The target was a DUF4333 domain-containing protein from Actinomycetes.

Target sequence: MSADSLEDQLADALEKDVGQRPDKVECSGDLEGEVGAEQRCSLTAGPDELGVDVTVTEVDGTDVDFDYVVDQMP

Starting antibody Fv, numbered sequentially along each chain: VH: QVQLQESGGGLVQPRGSLKLSCAASGFTYSNYEANWVRQAPGKGLEWVARIKIKLNGYATYYADSVRDRFTISRDDSQSMLYLQMNNLKTEDTGIYYCVRYNTKEPKVYWGQGTTLTVSS VL: DIQLTQSPSSLAVSAGEKVTMNCKSSQNLKLGLLGQNVLAWYRQKPGQSPKLLIYWASTRASGVPDRFTGSGSGTDFTLTISSVQAEDLAVYYCKQYRNLDTFGGGTKLEIK

The two are predicted to dock like this:
């Protein structure tokens, strides 16, 4: 999955899960199509900038499913 | 296992300079923001500086107490964090910790600290 | 900068007693997206590095005993220890992580 596609899909997932789309999503690179593959992304929402870790959970041909965890940087 | 090891502390005169280092191992250092936190003898914790990752343009942030005197930097290829400290004051005396957060688990990793003493 | 004011500055209790300590923020710590309060609690035992107890105001970190409870929202936050044990002798710090990082001044807990 390309970085641009991941950025869009992550923004879509966040909007679905929390009811609001972030202002911007940027990812460090592509997401490999292998279960357990990881990618680092950043999102901007108003005054806040949050890091996000992405992990591939399922691969079905070219379709890649992922989970995300927003940074817990206490 | 995640390890952070600070070094470079010592005794310095006021208005002097010193550079602290932190060696990181056991994780992909380039994916994480890095911080310095200090603690004066018998006092509370004070966040000092942060450096972000390449994705964020390596943006740097400083506490007001150290702005324009301290410079945080990193070397991702060697997994190193640095703190260049200039124009040191006696109130800069303390233990300096290298701190990294684990975004997948809510753990915070602290080094053992390195001691800076600023005294005439 | 966001300022955190902790109270009391120190207290002493007997083992088994309940302890409550407070942290007040000069600014709202609730994120607009996600709705989480970016407030953490740390414990620093004598001679040790700080250890994370609570994040997101009320979530216990891994390995932290159930007697530690965080609560509050917005600008007012509380750490409660339901039955204090001898090993809880420490200084407790709140920390905000919404805009840079700021620690409170700490609450020193002594066991009689």

All structures and outcomes here were computed predictions, and none was measured in an assay.

## Mutant 1

With heavy-chain p.Thr103Leu and p.Lys107Ile, predicted binding held steady against the starting design. Thr103, in CDR-H3, had hydrogen-bonded to target Asp53. Leucine lacked the hydroxyl for that bond, but stayed against target Asp71 and made a backbone-to-backbone hydrogen bond with Gln72, perhaps an even trade. Position 107 had no consistent target contact as either residue. Neither mutation was kept.

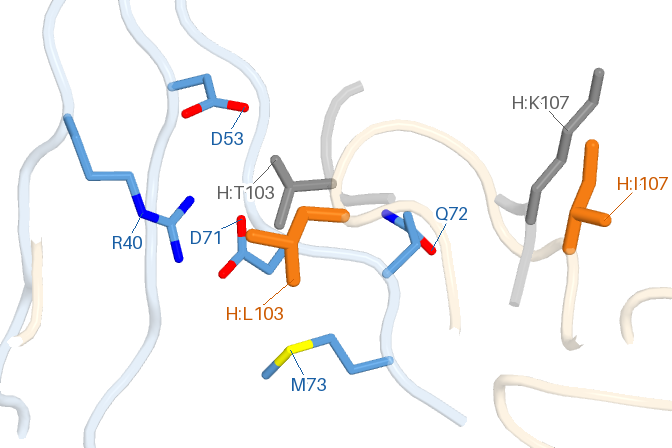
Heavy-chain p.Thr103Leu and p.Lys107Ile near target Asp53, Asp71 and Gln72, with old side chains gray, new ones orange and target residues blue. Throughout, dashed lines are the polar contacts of just the one model drawn; the text follows the consensus of the predictions, so the two can differ.

## Mutant 2

The heavy-chain p.Ile53Val, light-chain p.Leu33Thr variant showed poorer predicted binding. Light-chain Leu33, in CDR-L1, had rested on target Val18, Gln20 and Ala45, while heavy-chain Ile53 only grazed target Arg40. A small, polar threonine plausibly covered that largely greasy patch less well, but the mutant could not be placed reliably, so its contacts were unknown.

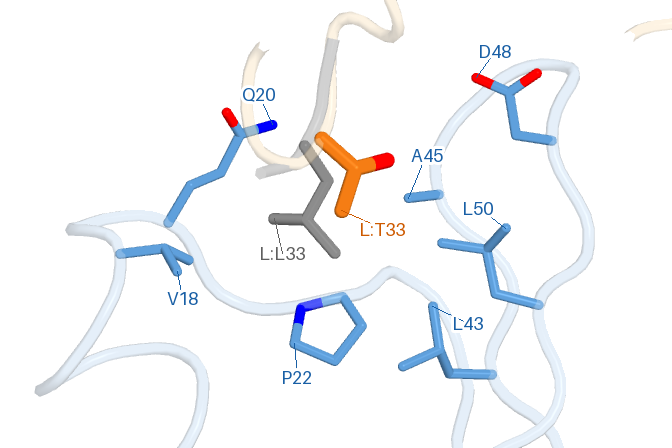
Light-chain p.Leu33Thr, laid onto the earlier pose, near target Val18, Gln20 and Ala45.

## Mutant 3

Heavy-chain p.Asn31Lys plus p.Leu55Phe came out about equivalent to the starting design in the prediction. Asn31 had made a backbone hydrogen bond to target Arg40, whereas lysine only brushed Glu38. In CDR-H2, Leu55 had lain on target Glu26, Cys41 and Ser42, and phenylalanine moved to Glu26, Cys27 and Ser28. Contacts seemed to be rearranged without net gain, and the starting design stayed.

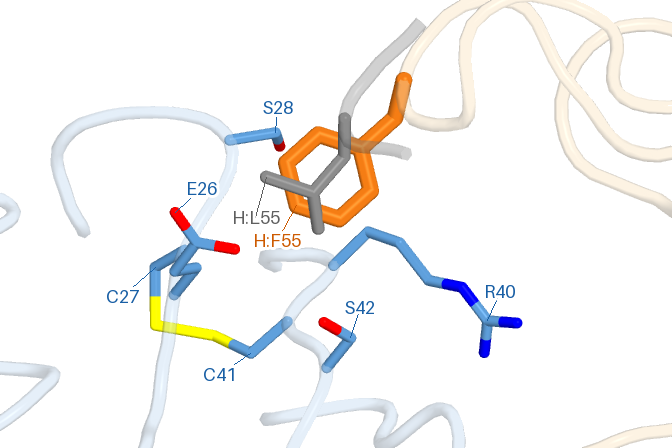
Heavy-chain p.Leu55Phe near target Glu26, Cys27, Ser28, Cys41 and Ser42.

## Mutant 4

With heavy-chain p.Tyr101Phe and light-chain p.Arg98Gly, predicted binding deteriorated sharply. Tyr101 had packed against Met73 and Pro74 in the target's C-terminal tail, and Arg98 had formed a salt bridge with target Asp48. The mutations removed a hydroxyl and an entire charged side chain. Losing the salt bridge was a plausible cause, but no reliable pose emerged to check it.

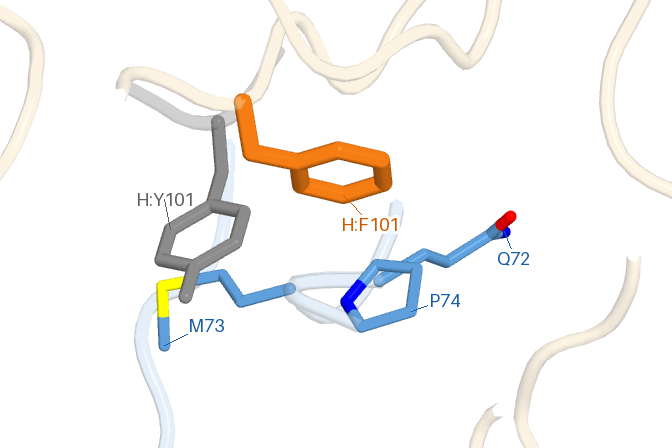
Heavy-chain p.Tyr101Phe, laid onto the earlier pose, near target Gln72, Met73 and Pro74.

## Mutant 5

The heavy-chain p.Glu33Trp, p.Ile53Lys variant showed far better predicted binding. Glu33, in CDR-H1, had touched target Met73, and tryptophan covered both Met73 and Asp71. Where Ile53 had barely reached the target, lysine formed a salt bridge with target Asp53. Removing an acid and adding a base probably suited this acidic surface, although the two effects could not be separated.

The pose also shifted. Heavy-chain Arg50 reached target Met73, and heavy-chain Lys52 traded its salt bridge with target Glu49 for one with Asp71, despite ending up near the like-charged Arg40. This became the best design so far, and both mutations were carried forward.

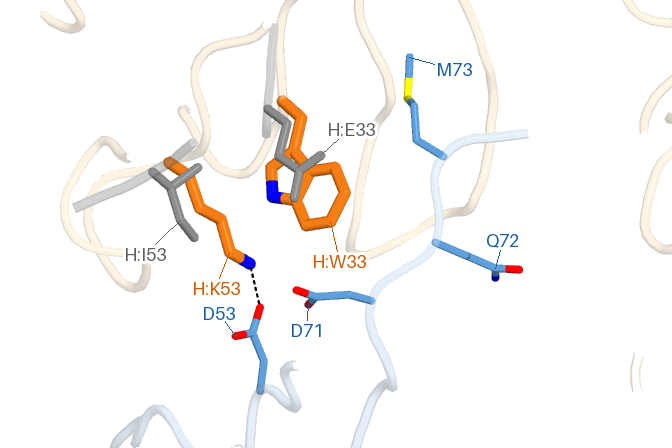
Heavy-chain p.Glu33Trp and p.Ile53Lys near target Asp53, Asp71 and Met73, with the old binder laid onto the new pose.

## Mutant 6

Heavy-chain p.Asn31Trp plus p.Leu55Asn was predicted to be far worse than the best design so far. Tryptophan pressed against target Glu38, which Asn31 had only skimmed. Leu55, however, had been lying across target Glu38, Gln39, Arg40 and Asp53, and asparagine offered just a hydrogen bond to Asp53. Neighboring heavy-chain Asn56 also lost hold of target Arg40 and Asp53. Broad packing on these strands apparently mattered more than the new contacts.

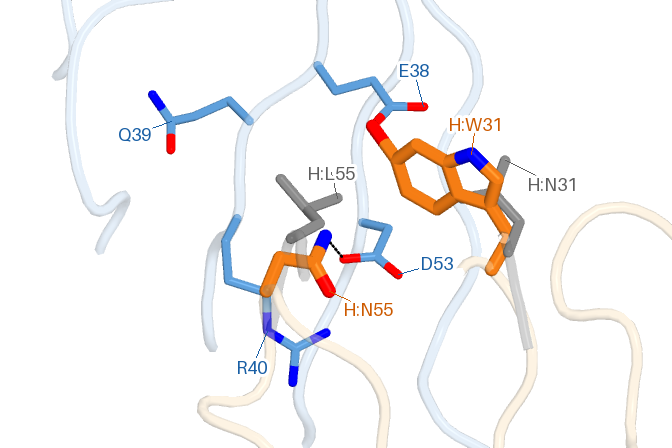
Heavy-chain p.Leu55Asn and p.Asn31Trp near target Glu38, Gln39, Arg40 and Asp53.

## Mutant 7

With heavy-chain p.Asn31Ser and p.Lys52Glu, predicted binding fell steeply from the best design so far. Neither new residue held a steady contact. Asn31 had little to lose, but Lys52 had been paired with target Asp71, and heavy-chain Asn56 also lost its hydrogen bond to target Asp53. Glutamate might have looked attractive beside target Arg40, yet the surrounding acids seemed to count for more.

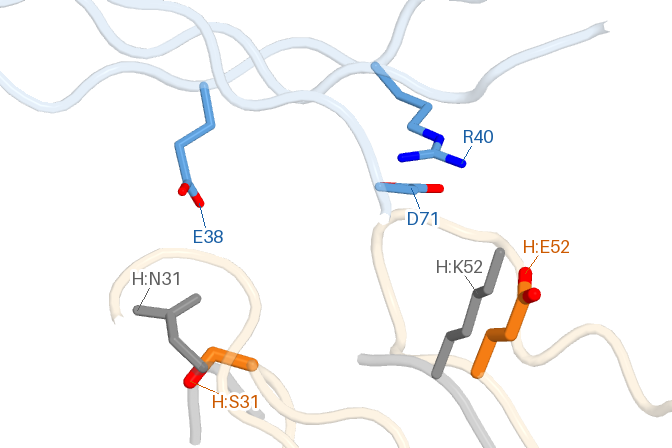
Heavy-chain p.Lys52Glu and p.Asn31Ser near target Glu38, Arg40 and Asp71.

## Mutant 8

The heavy-chain p.Asn56Thr, light-chain p.Tyr97Ile variant showed much poorer predicted binding. Asn56 had leaned on target Arg40 and hydrogen-bonded to Asp53, and threonine did neither. Tyr97, in CDR-L3, had spanned target Gln72, Met73 and Pro74, while isoleucine reached only Met73. The pose shifted, taking heavy-chain Trp33 and Arg50 off Met73. Both replacements probably lacked the necessary reach.

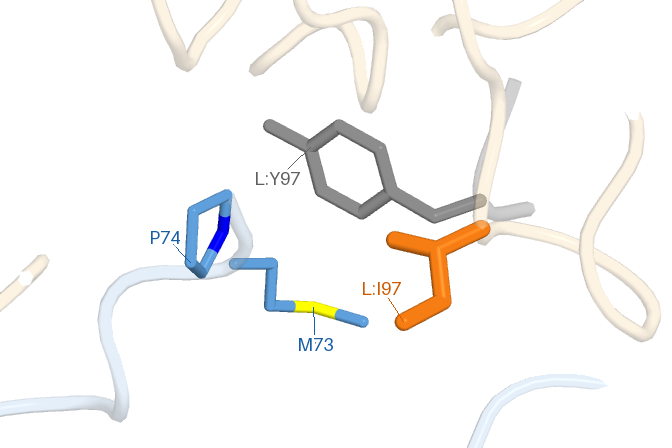
Light-chain p.Tyr97Ile near target Met73 and Pro74, with the old binder laid onto the new pose.

## Mutant 9

Heavy-chain p.Asn56Leu plus light-chain p.Leu33Tyr came out worse than the best design so far in the prediction. Tyrosine kept Leu33's contacts with target Val18, Gln20, Pro22, Leu43 and Ala45, added Arg21, and hydrogen-bonded to the Gln20 backbone. Leucine at heavy-chain 56 stayed on target Arg40 but could not hydrogen-bond to Asp53, and the salt bridge from heavy-chain Lys52 to target Asp71 disappeared. These polar losses may have outweighed the extra packing.

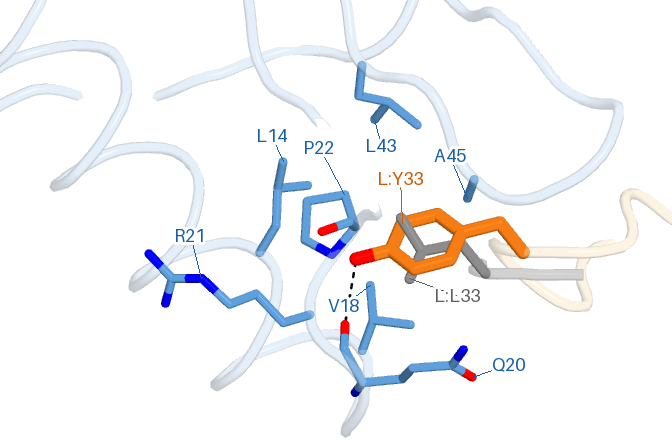
Light-chain p.Leu33Tyr near target Val18, Gln20, Arg21, Pro22, Leu43 and Ala45.

## Mutant 10

With light-chain p.Leu33Phe and p.Tyr97Asp, predicted binding deteriorated greatly. Phenylalanine extended the leucine's contacts to target Leu14 and Arg21. Aspartate kept only Met73 from the tail that Tyr97 had covered, and brought negative charge toward an acidic target. Heavy-chain Arg50, Lys52 and Asn56 lost contacts too. Position 97 was the likelier culprit, though the pairing left that unproven.

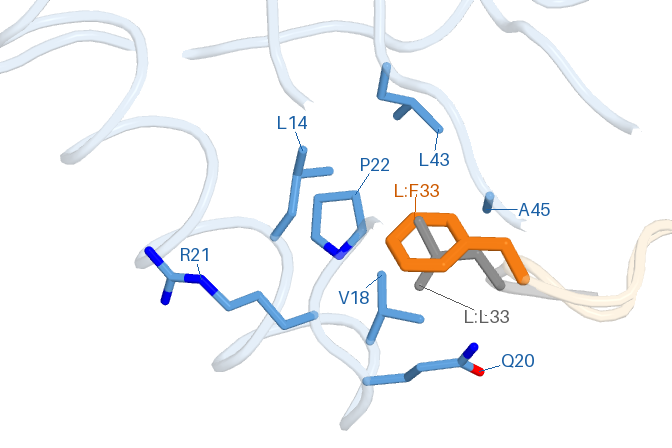
Light-chain p.Leu33Phe near target Leu14, Val18, Arg21, Pro22 and Leu43.

## Mutant 11

The light-chain p.Tyr55Arg, p.Tyr97Ser variant showed far weaker predicted binding. Framework Tyr55 had packed on target Pro74, which arginine scarcely touched, and serine at 97 retained only Met73. Heavy-chain Tyr101 and light-chain Lys95 also lost contacts with target Met73. Flat aromatic rings pack well against proline, so removing both likely loosened the cradle around the tail.

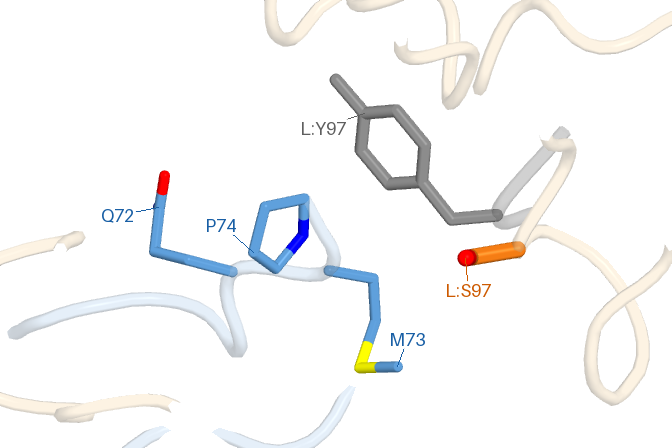
Light-chain p.Tyr97Ser near target Gln72, Met73 and Pro74.

## Mutant 12

Heavy-chain p.Asn35Met plus light-chain p.Leu31Asn was predicted to be much worse than the best design so far. Methionine packed against target Met73, which Asn35 had barely met. Light-chain 31 stayed marginal, grazing target Asp48 and Gln72 instead of Asp48 and Leu50. These direct changes did not explain the drop. The damage may have been indirect, since heavy-chain Asn56, heavy-chain Tyr101 and light-chain Leu33 all lost some packing.

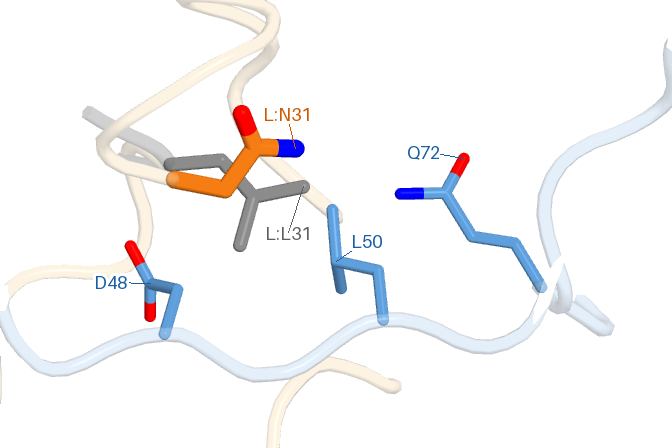
Light-chain p.Leu31Asn near target Asp48, Leu50 and Gln72.

## Mutant 13

With light-chain p.Leu31Arg and p.Arg98Thr, predicted binding dropped far below the best design so far. The salt bridge to target Asp48 moved: Arg31 made it from a formerly marginal position, while Thr98 had no steady contact. Heavy-chain Arg50 and light-chain Lys95 also lost contacts with target Met73. The same charge pair was apparently not interchangeable between loops, perhaps because Arg98 helped position the tail-binding residues.

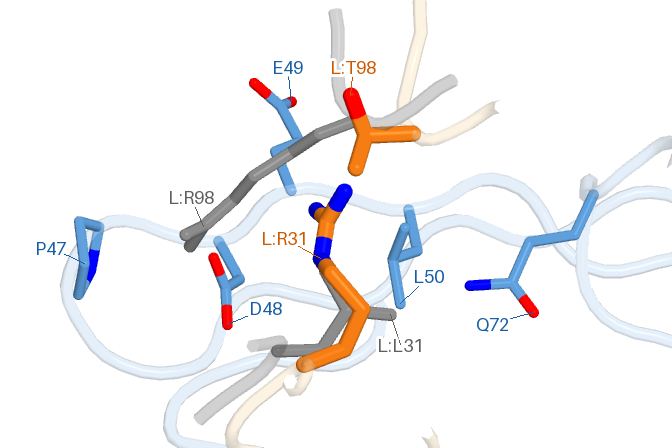
Light-chain p.Leu31Arg and p.Arg98Thr near target Asp48, Leu50 and Gln72.

## Mutant 14

The light-chain p.Gly32Ser, p.Leu33Phe variant showed better predicted binding. Gly32 had only skimmed target Gln20 and Asp48, whereas serine hydrogen-bonded to Asp48 through both side chain and backbone. Phenylalanine again added target Leu14 and Arg21 to the leucine's contacts, probably filling the patch beside the helix more fully. Either mutation could have contributed, and the result supported blaming Asp97 in mutant 10. Both were carried forward in the new best design so far.

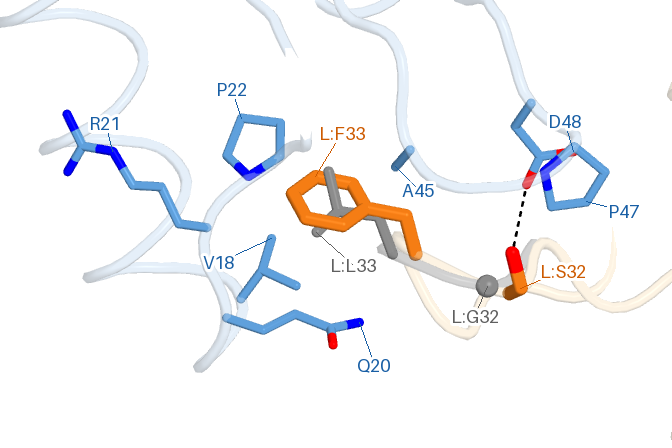
Light-chain p.Leu33Phe and p.Gly32Ser near target Val18, Gln20, Arg21, Pro22 and Asp48.

## Mutant 15

Heavy-chain p.Glu105Asp plus light-chain p.Leu31Ile came out roughly equivalent to the best design so far in the prediction. Neither acid at 105 engaged the target, and isoleucine, like leucine, just brushed target Asp48 and Leu50. Light-chain Ser32 lost its hydrogen bonds to Asp48 at no clear cost, suggesting they were not essential. These conservative mutations were not kept.

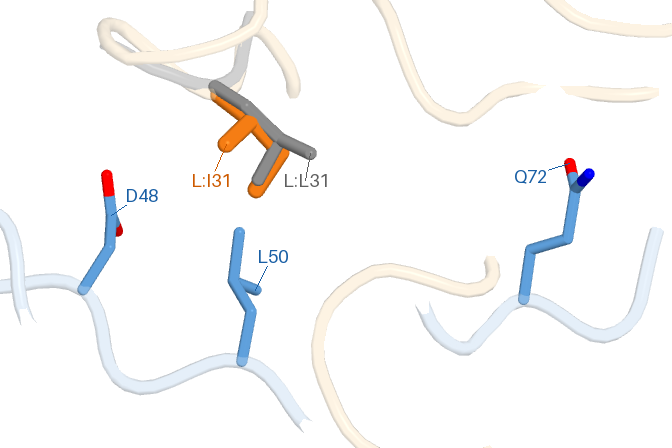
Light-chain p.Leu31Ile near target Asp48, Leu50 and Gln72.

## Mutant 16

With heavy-chain p.Trp33Gln and p.Leu55Ala, predicted binding deteriorated severely. Glutamine kept target Met73 but lost Asp71, and alanine retained only Arg40 from the leucine's broad footprint. Heavy-chain Lys52 lost its salt bridge, and heavy-chain Lys53 ended up near the like-charged target Arg40. The bulky side chains had probably helped hold CDR-H2's lysines opposite their acidic partners.

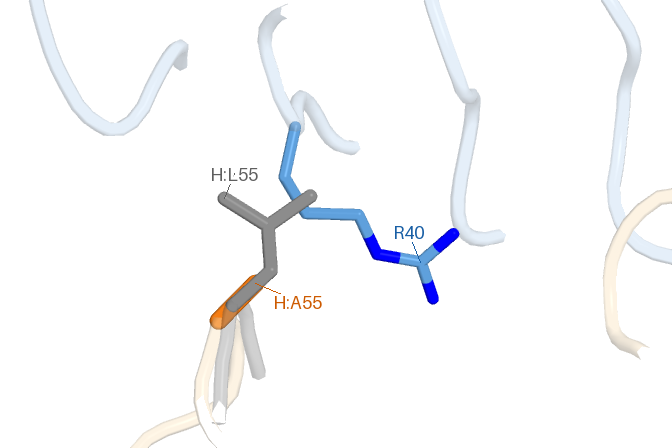
Heavy-chain p.Leu55Ala near target Arg40, with the old binder laid onto the new pose.

## Mutant 17

The heavy-chain p.Trp33Glu, light-chain p.Phe33Leu variant showed far poorer predicted binding. Both positions had returned to their starting residues. Glutamate still touched target Met73 but sat near the like-charged Asp71, while leucine gave up target Leu14 and Arg21. Heavy-chain Lys53 and light-chain Ser32 were still present, so they were evidently not enough without the aromatic pair. The reversions were not kept.

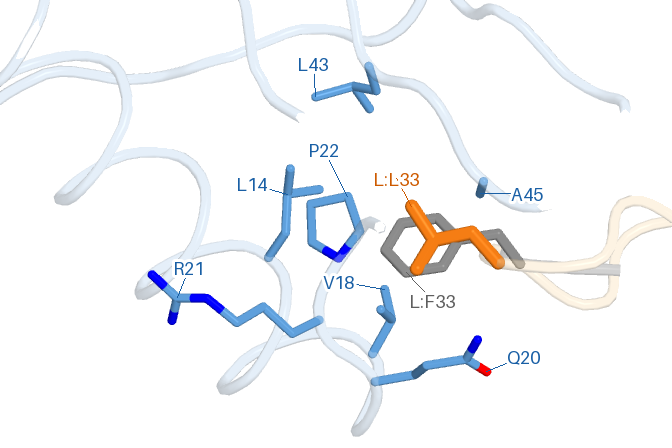
Light-chain p.Phe33Leu near target Leu14, Val18, Arg21, Pro22 and Leu43.

## The final design and what the target wanted

The best design overall was mutant 14, carrying heavy-chain p.Glu33Trp and p.Ile53Lys with light-chain p.Gly32Ser and p.Leu33Phe. It was predicted to bind far better than the starting design, with moderate confidence in the modelled interface.

Final sequence: VH: QVQLQESGGGLVQPRGSLKLSCAASGFTYSNYWANWVRQAPGKGLEWVARIKKKLNGYATYYADSVRDRFTISRDDSQSMLYLQMNNLKTEDTGIYYCVRYNTKEPKVYWGQGTTLTVSS VL: DIQLTQSPSSLAVSAGEKVTMNCKSSQNLKLSFLGQNVLAWYRQKPGQSPKLLIYWASTRASGVPDRFTGSGSGTDFTLTISSVQAEDLAVYYCKQYRNLDTFGGGTKLEIK

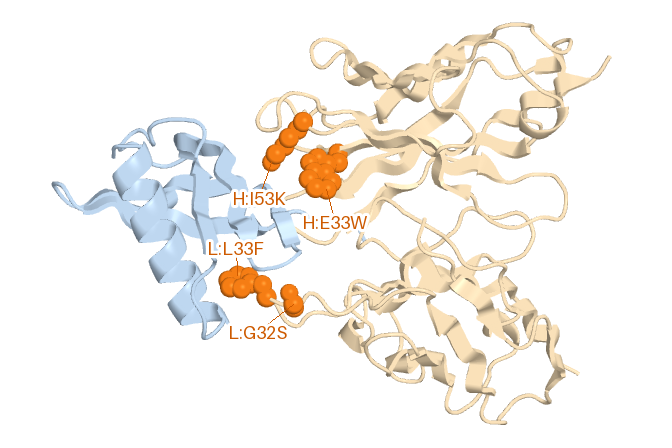
The final complex, with the target pale blue, the binder pale orange and side chains that differ from the start as orange spheres.

Every mutant paired two mutations, so individual preferences remained inferences. The predictions favored an aromatic cradle for the target's Asp71 to Pro74 tail, built from heavy-chain Trp33 and Tyr101 and light-chain Tyr42, Tyr55, Trp56 and Tyr97, with light-chain Lys95 bonding to the tail's backbone.

Around it, they favored positive charges facing target acids: heavy-chain Lys52 to Asp71, Lys53 to Asp53 and Lys104 to Glu38, and light-chain Arg98 to Asp48. The target's strands suited a sizeable hydrophobic residue at heavy-chain 55 and a hydrogen-bonding asparagine at 56. The patch around target Leu14, Val18 and Leu43 suited phenylalanine at light-chain 33, with serine beside it at 32.

The predictions disfavored acids at heavy-chain 33 or 52, smaller residues at heavy-chain 55 or light-chain 97, a small polar residue at light-chain 33, and removing light-chain Arg98, even when its salt bridge was rebuilt from another loop.